Student: How does a nanobody grip a surface where exposed hydrophobic side chains lie among acidic and basic ones? That is the problem at this site on a lipoprotein from Nonomuraea.

The target: MSAALVCAVTACAASGTPTLQEAAQRLDADAETLISQWHLSAVERAEDHSCLPGQVRRFVRAESDLTGDFPALLDRLQAMGYAKVADDQDLRDGDEDVSVLRDPRTRVTFELTLLSGDHPGVQVVGKTICYAID

The starting nanobody: QVQLQESGGGLVQAGGSLRLSCAASGNLFFLPYLGWYRQAPGKEREFVAAIVTERNTNYADSVKGRFTISRDNAKNTVYLQMNSLKPEDTAVYYCASKTQGYWGQGTQVTVSS

The two are predicted to dock like this:
């Protein structure tokens, strides 16, 4: 009677709950698609430890210098399977140019912000939810 | 679980200046859109100013040229410099990351004539 380690691999795949590595792979792949297709700049990748103690999330930030990229980036994310969450377009608070999109399976989130003022463009922020490090 | 704490409010005469501070308990680098909002008695909360980077700012028309938002990531703090204050600027001022739903408790600004 030989109990193999097959169950550990199969159990991880069968859970349907993504790990940090799976969510980060989705985030990194989709962020890289946006970065390469729109030639985004100021690319920053980091682990965000501001979650609960013992938790971390993956964070990606990039920019476009072209405000006209906003609707195209929004459309591309929706085509990738991200869905808009609470849109504040009709708020009278001067920040209606922000869109938040989330992948329903992985919960990976992108925030698109229309930049105004002296250096107009679009900020793209992608992040996972927080996961236990262990 | 990120906490935002405002300070620097107070009583000031019209034409005076105040500087509000917003300290974050988490790394401000991961709060990419931050703003100041205000609520006067009997009014809805209204937008005042927002900052994305040190230089990408947006202001309500009523405060343009008088207020300046800035951020210092090394000090984990966002500032609102308020000059040429008017009685109509009297309100509770809130710092917020609106997209993430984090709001401070507010700081009172009162401008007397």

Tutor: It has to cover the greasy parts while finding partners for any charges it buries. All structures and outcomes here come from computer modelling, not measurement. Numbering is sequential along each chain, with no antibody scheme.

In the starting design, our current lead, CDR1 lies on the target's strands around F59 and V98, and CDR2 on L115 and H119. In CDR3, K98 pairs with the target's D88 and D93.

Student: With N56→S in CDR2, is binding tightened or loosened?

Tutor: Seemingly neither, in the model. Both side chains rest on the target's L115, and serine exchanges a hydrogen bond to the backbone of H119 for one to that of S116. Either small polar residue appears to serve, so the lead stays.

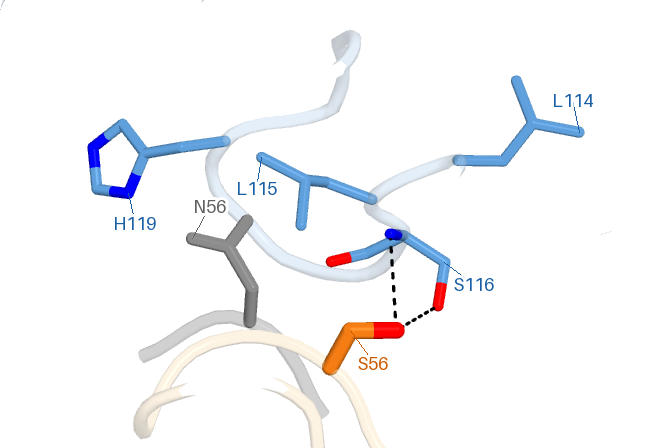
N56→S beside the target's L115, S116 and H119, with the old side chain gray, the new one orange and target residues blue. Throughout, dashed lines are the polar contacts of just the one model drawn; the discussion ignores those that don't recur across predictions.

Student: Would R55→K, next door, leave the nanobody binding any differently?

Tutor: No, essentially no differently, by prediction. Arginine lies against the target's H119, which lysine only grazes, while the binder's P32 picks up the target's F59. The H119 contact may matter little.

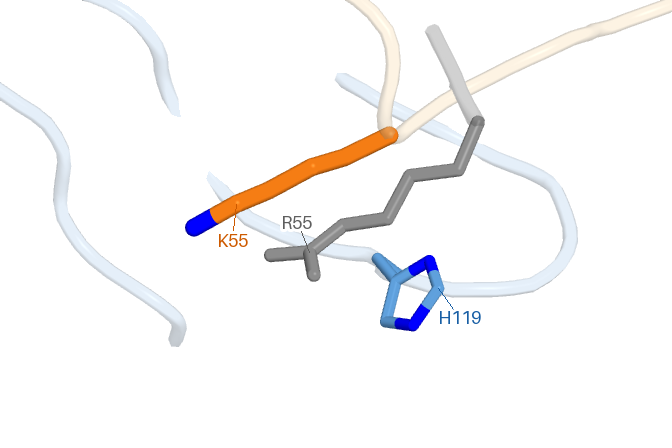
R55→K beside the target's H119.

Student: T53→W, also in CDR2: good idea or bad idea for binding?

Tutor: Neither, really; predicted binding holds steady. Threonine only brushes the target's R61 and E63. Tryptophan settles against R61, as aromatic rings often do with arginine, but the added contact brings no evident benefit.

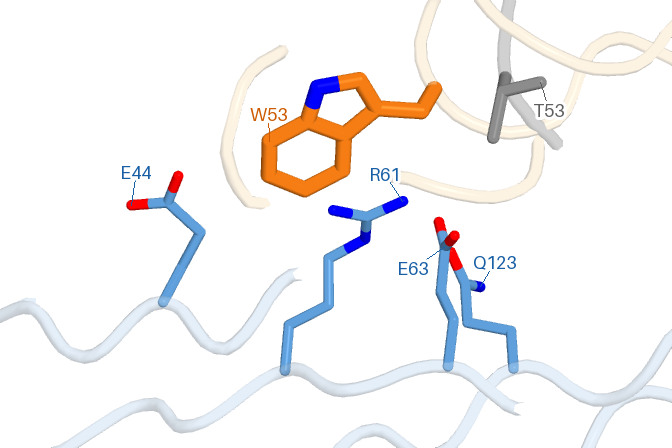
T53→W near the target's R61 and E63.

Student: Does F30→M in CDR1 tighten binding or loosen it?

Tutor: It loosens it greatly, by the look of the prediction. Phenylalanine lies across the target's A46, E47, D48 and F59, and with methionine no dependable pose emerges. A flexible hydrophobic chain seems a poor substitute for a flat ring.

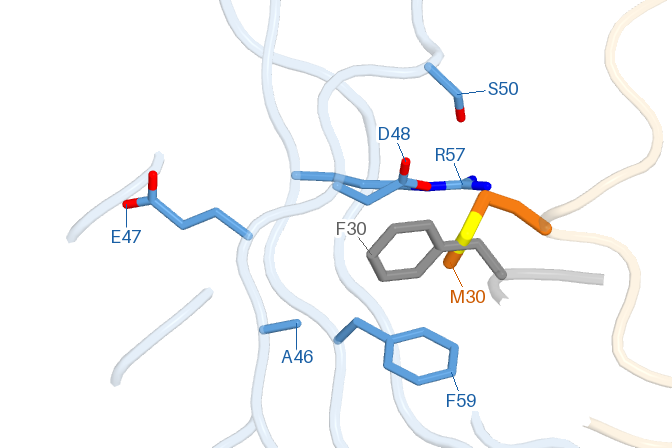
F30→M by the target's A46, E47, D48 and F59.

Student: Would F30→V bind any differently from the current lead?

Tutor: Yes, far more weakly, according to the model, which again cannot place the binder reliably. Valine is hydrophobic but short and branched, and probably cannot span the patch the ring covers.

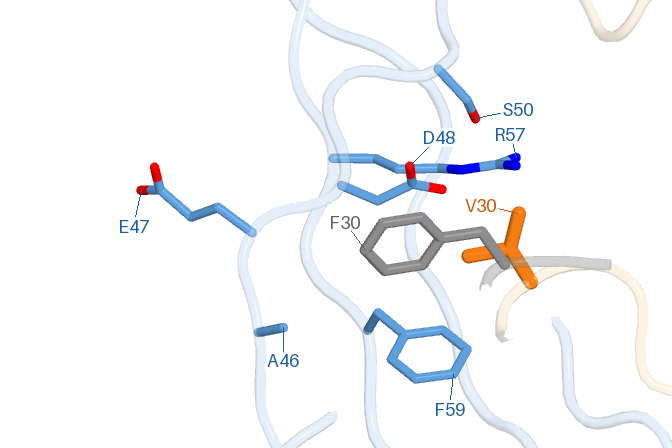
F30→V by the target's A46, D48 and F59.

Student: Is N58→Q in CDR2 a good idea or a bad one?

Tutor: A bad one; predicted binding drops. Asparagine hardly reaches the target's S116, whereas the longer glutamine hydrogen-bonds to the backbone of L114. These contacts don't explain the loss.

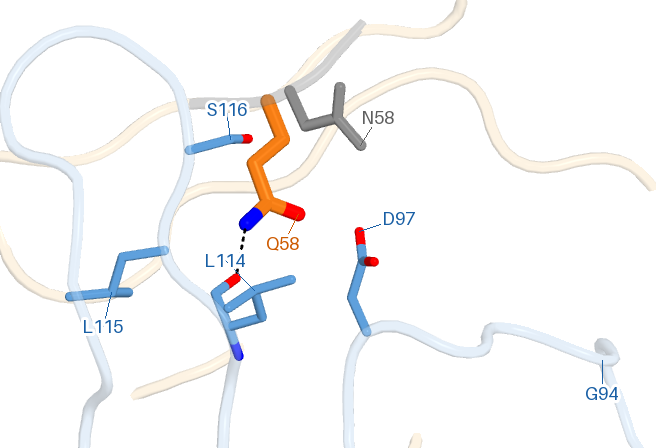
N58→Q near the target's L114 and S116.

Student: With F29→W in CDR1, is binding tightened or loosened?

Tutor: Loosened, the model suggests. Tryptophan keeps phenylalanine's contacts with the target's E44 and F59, adds A46 and donates a hydrogen bond to E44. The larger ring may fit awkwardly, though the contacts show no cause.

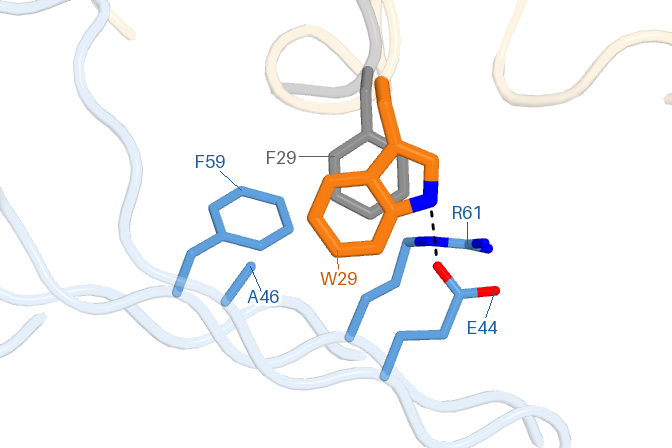
F29→W beside the target's E44, A46 and F59.

Student: Would N27→H, in the same loop, make any difference?

Tutor: Yes, much weaker binding is predicted. Asparagine just skims the target's S50, yet the histidine mutant has no trustworthy pose. So light a contact cannot account for that; perhaps asparagine helps shape CDR1.

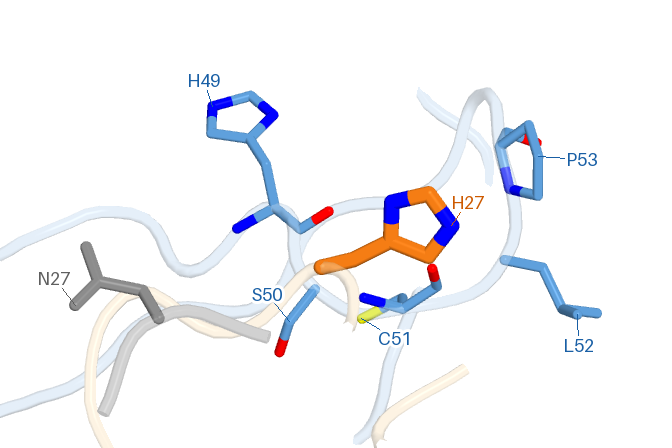
N27→H, laid onto the earlier design's pose, near the target's S50, C51 and L52.

Student: Y33→L/N56→A/T57→V, across CDR1 and CDR2: good idea or bad?

Tutor: Neither; computed binding is about level. Leucine keeps tyrosine's contact with the target's V98 but loses T113. Alanine gives up the packing on L115 and the bond to H119. Meanwhile V57, through its backbone, and the binder's N58 both hydrogen-bond to the target's S116. Losses and gains may cancel, and the starting design remains the lead.

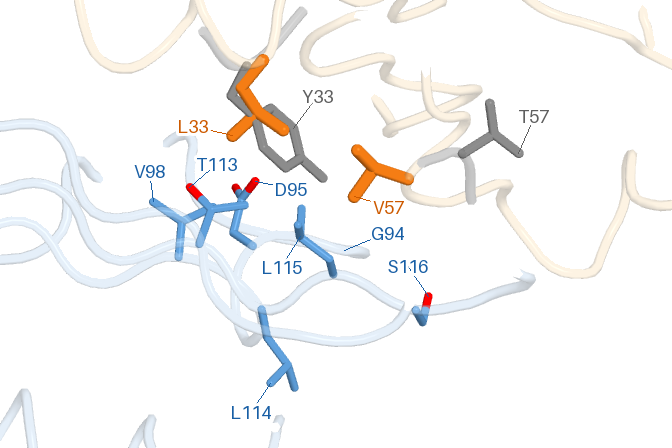
Y33→L and T57→V near the target's V98, T113 and S116.

Student: Does F30→S tighten or loosen binding?

Tutor: It loosens it sharply in the prediction, leaving no convincing pose. Small, polar serine offers little to cover the target's A46 and F59. Taken with methionine and valine, it suggests that this position needs the ring's size and shape.

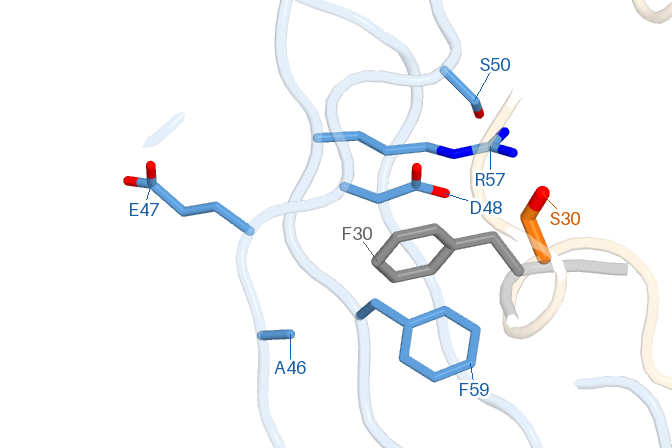
F30→S by the target's A46, D48 and F59.

Student: Would F29→K/P32→I/T99→D, in CDR1 and CDR3, bind any differently?

Tutor: Yes, more weakly, by prediction, and the pose is uncertain. In the lead, F29 rests on the target's E44 and F59, P32 on Q123, and T99 on V98 and V100, with a hydrogen bond to E111. Aspartate might repel E111, and losing the ring or the rigid proline might unsettle CDR1, but no edit can be singled out.

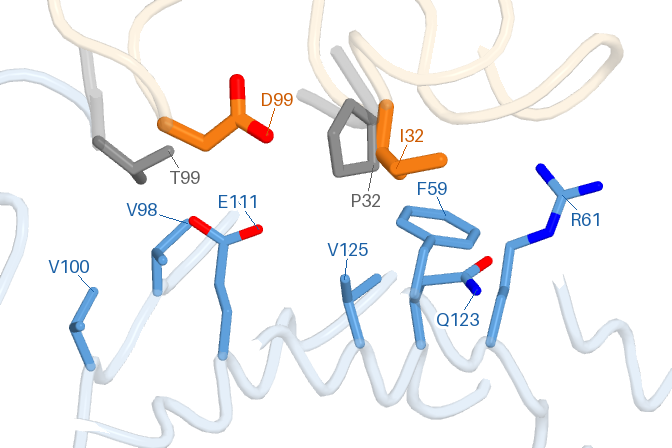
P32→I and T99→D near the target's Q123, V100 and E111.

Student: Y33→R in CDR1: good idea or bad idea?

Tutor: Good idea; predicted affinity rises a great deal. Tyrosine lies on the target's V98 and T113, whereas arginine forms salt bridges with D93 and E96. The binder's P32 also gains the target's F59 and R61, and its N58 bonds to the backbone of D93. A long cation seems to answer this acidic loop as neither tyrosine nor leucine can. This mutant becomes the current lead.

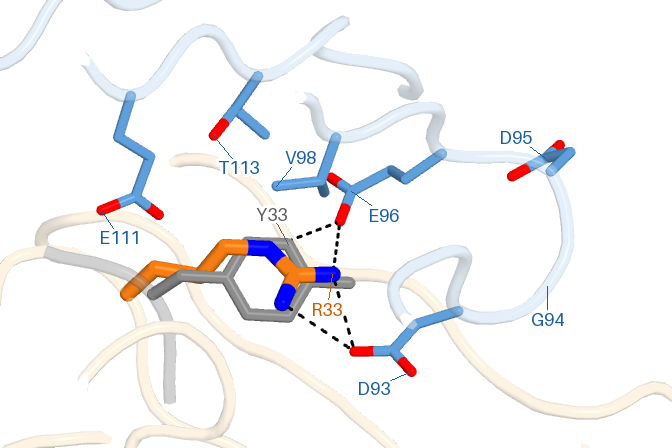
Y33→R among the target's D93, D95, E96 and V98.

Student: With F29→H/L31→M/Q100→D, in CDR1 and CDR3, is binding tightened or loosened?

Tutor: Tightened, by the look of the model. Glutamine's hydrogen bonds to the target's R57 and K127 become salt bridges with aspartate. H29 hydrogen-bonds to the target's E44 but leaves F59, and M31 grazes R57 and K127, where leucine had no lasting contact.

The pose also shifts: the binder's N27 and F30 make backbone hydrogen bonds to the target's S50 and K127, and R33 pairs with D95, while P32 leaves R61 and Q123. This mutant alone cannot apportion the credit, but all three edits go into the new lead.

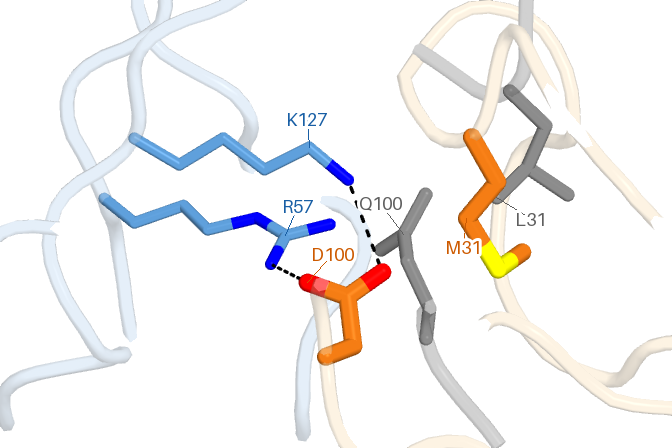
Q100→D and L31→M beside the target's R57 and K127.

Student: Would the reversal D100→Q bind any differently from that lead?

Tutor: Yes, more weakly, the model says. Glutamine still hydrogen-bonds to the target's R57 and K127, but the salt bridges go, as does the bond from the binder's F30 backbone to K127. This isolates position 100 and suggests that its negative charge contributes. D100 stays.

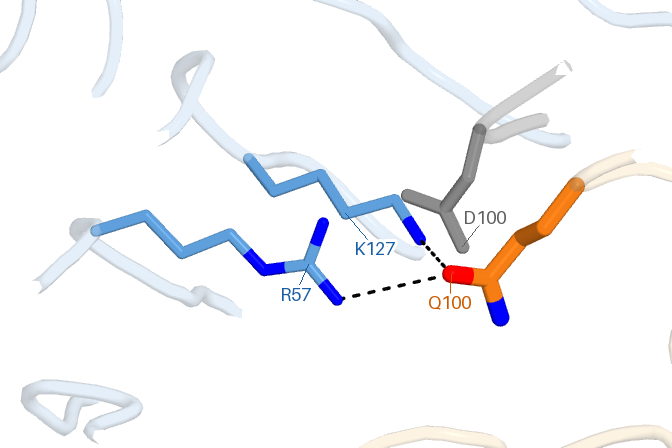
D100→Q beside the target's R57 and K127.

Student: Is T99→A in CDR3 a good idea or a bad one?

Tutor: A good one; predicted affinity rises. In the current lead, threonine touches the target's T109, E111 and K127 and hydrogen-bonds to E111 and, through its backbone, R102. Alanine keeps only the packing on E111. However, the binder's framework gains contacts: its E44 forms a salt bridge with the target's R92, and its R45 bonds to Q89. The smaller side chain may let the nanobody settle against that helix. This is the new lead.

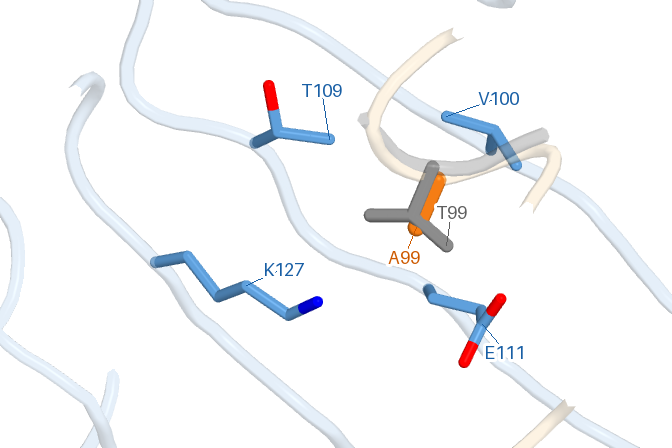
T99→A near the target's T109, E111 and K127.

Student: Does R55→Y/K98→R/D100→F, in CDR2 and CDR3, tighten binding or loosen it?

Tutor: It loosens it greatly, in the prediction. Tyrosine loses the target's H119 and finds no steady partner. R98 keeps salt bridges to D93 and D95, swapping D90 for D88. Phenylalanine lies against R57 and K127 without balancing their charge, and the binder's E44 parts from R92. Losing D100 plausibly contributes, given the glutamine result, but the other edits may too.

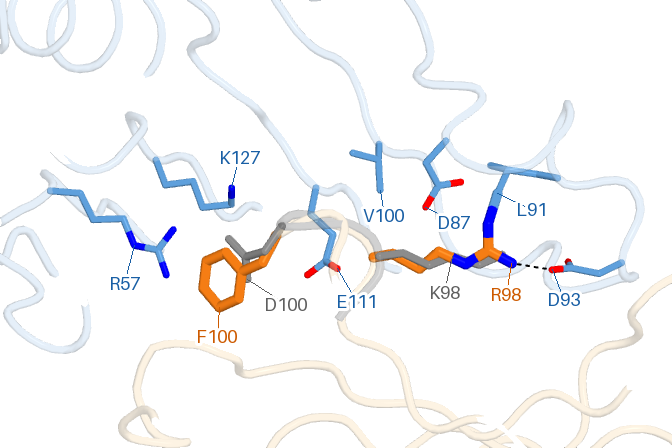
K98→R and D100→F near the target's D93, R57 and K127.

Student: Which design is best overall?

Tutor: The one carrying F29→H/L31→M/Y33→R/T99→A/Q100→D. It is predicted to bind far better than the start, with a confidently modelled interface.

Its sequence: QVQLQESGGGLVQAGGSLRLSCAASGNLHFMPRLGWYRQAPGKEREFVAAIVTERNTNYADSVKGRFTISRDNAKNTVYLQMNSLKPEDTAVYYCASKADGYWGQGTQVTVSS

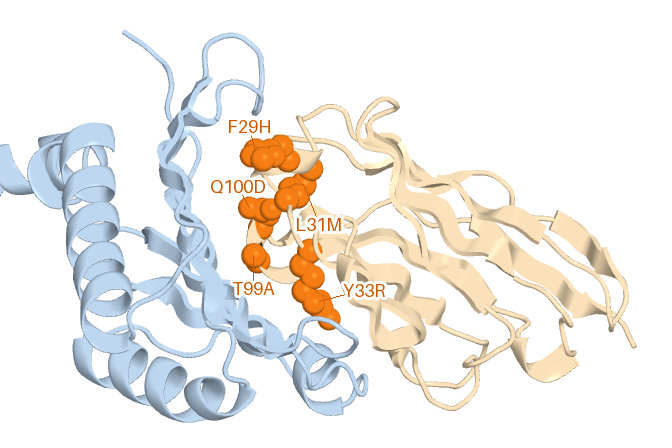
The whole final complex, with the target pale blue, the binder pale orange and side chains that differ from the start as orange spheres.

Student: So what does this target want from a binder?

Tutor: The predictions favor an aromatic anchor with matched charges around it. The binder's F30 covers the target's A46, D48 and F59. Positive side chains face the acidic stretch: R33 pairs with D95, K98 with D90, D93 and D95, and framework R45 with D90 and D93, though only position 33 is tested alone. An acid at binder position 100 meets the target's R57 and K127, and a small alanine is preferred to threonine at 99. H29 and M31 are compatible, but their own contributions are unknown.

CDR2 tolerates changes at 53, 55 and 56 without predicted gain. The models argue against replacing F30 with a non-aromatic residue, removing the charge at 100, or using histidine at 27, tryptophan at 29 or glutamine at 58. Extra contacts alone do not reliably improve predicted binding here; the clearest gains come from putting an opposite charge within reach of the target's charged clusters.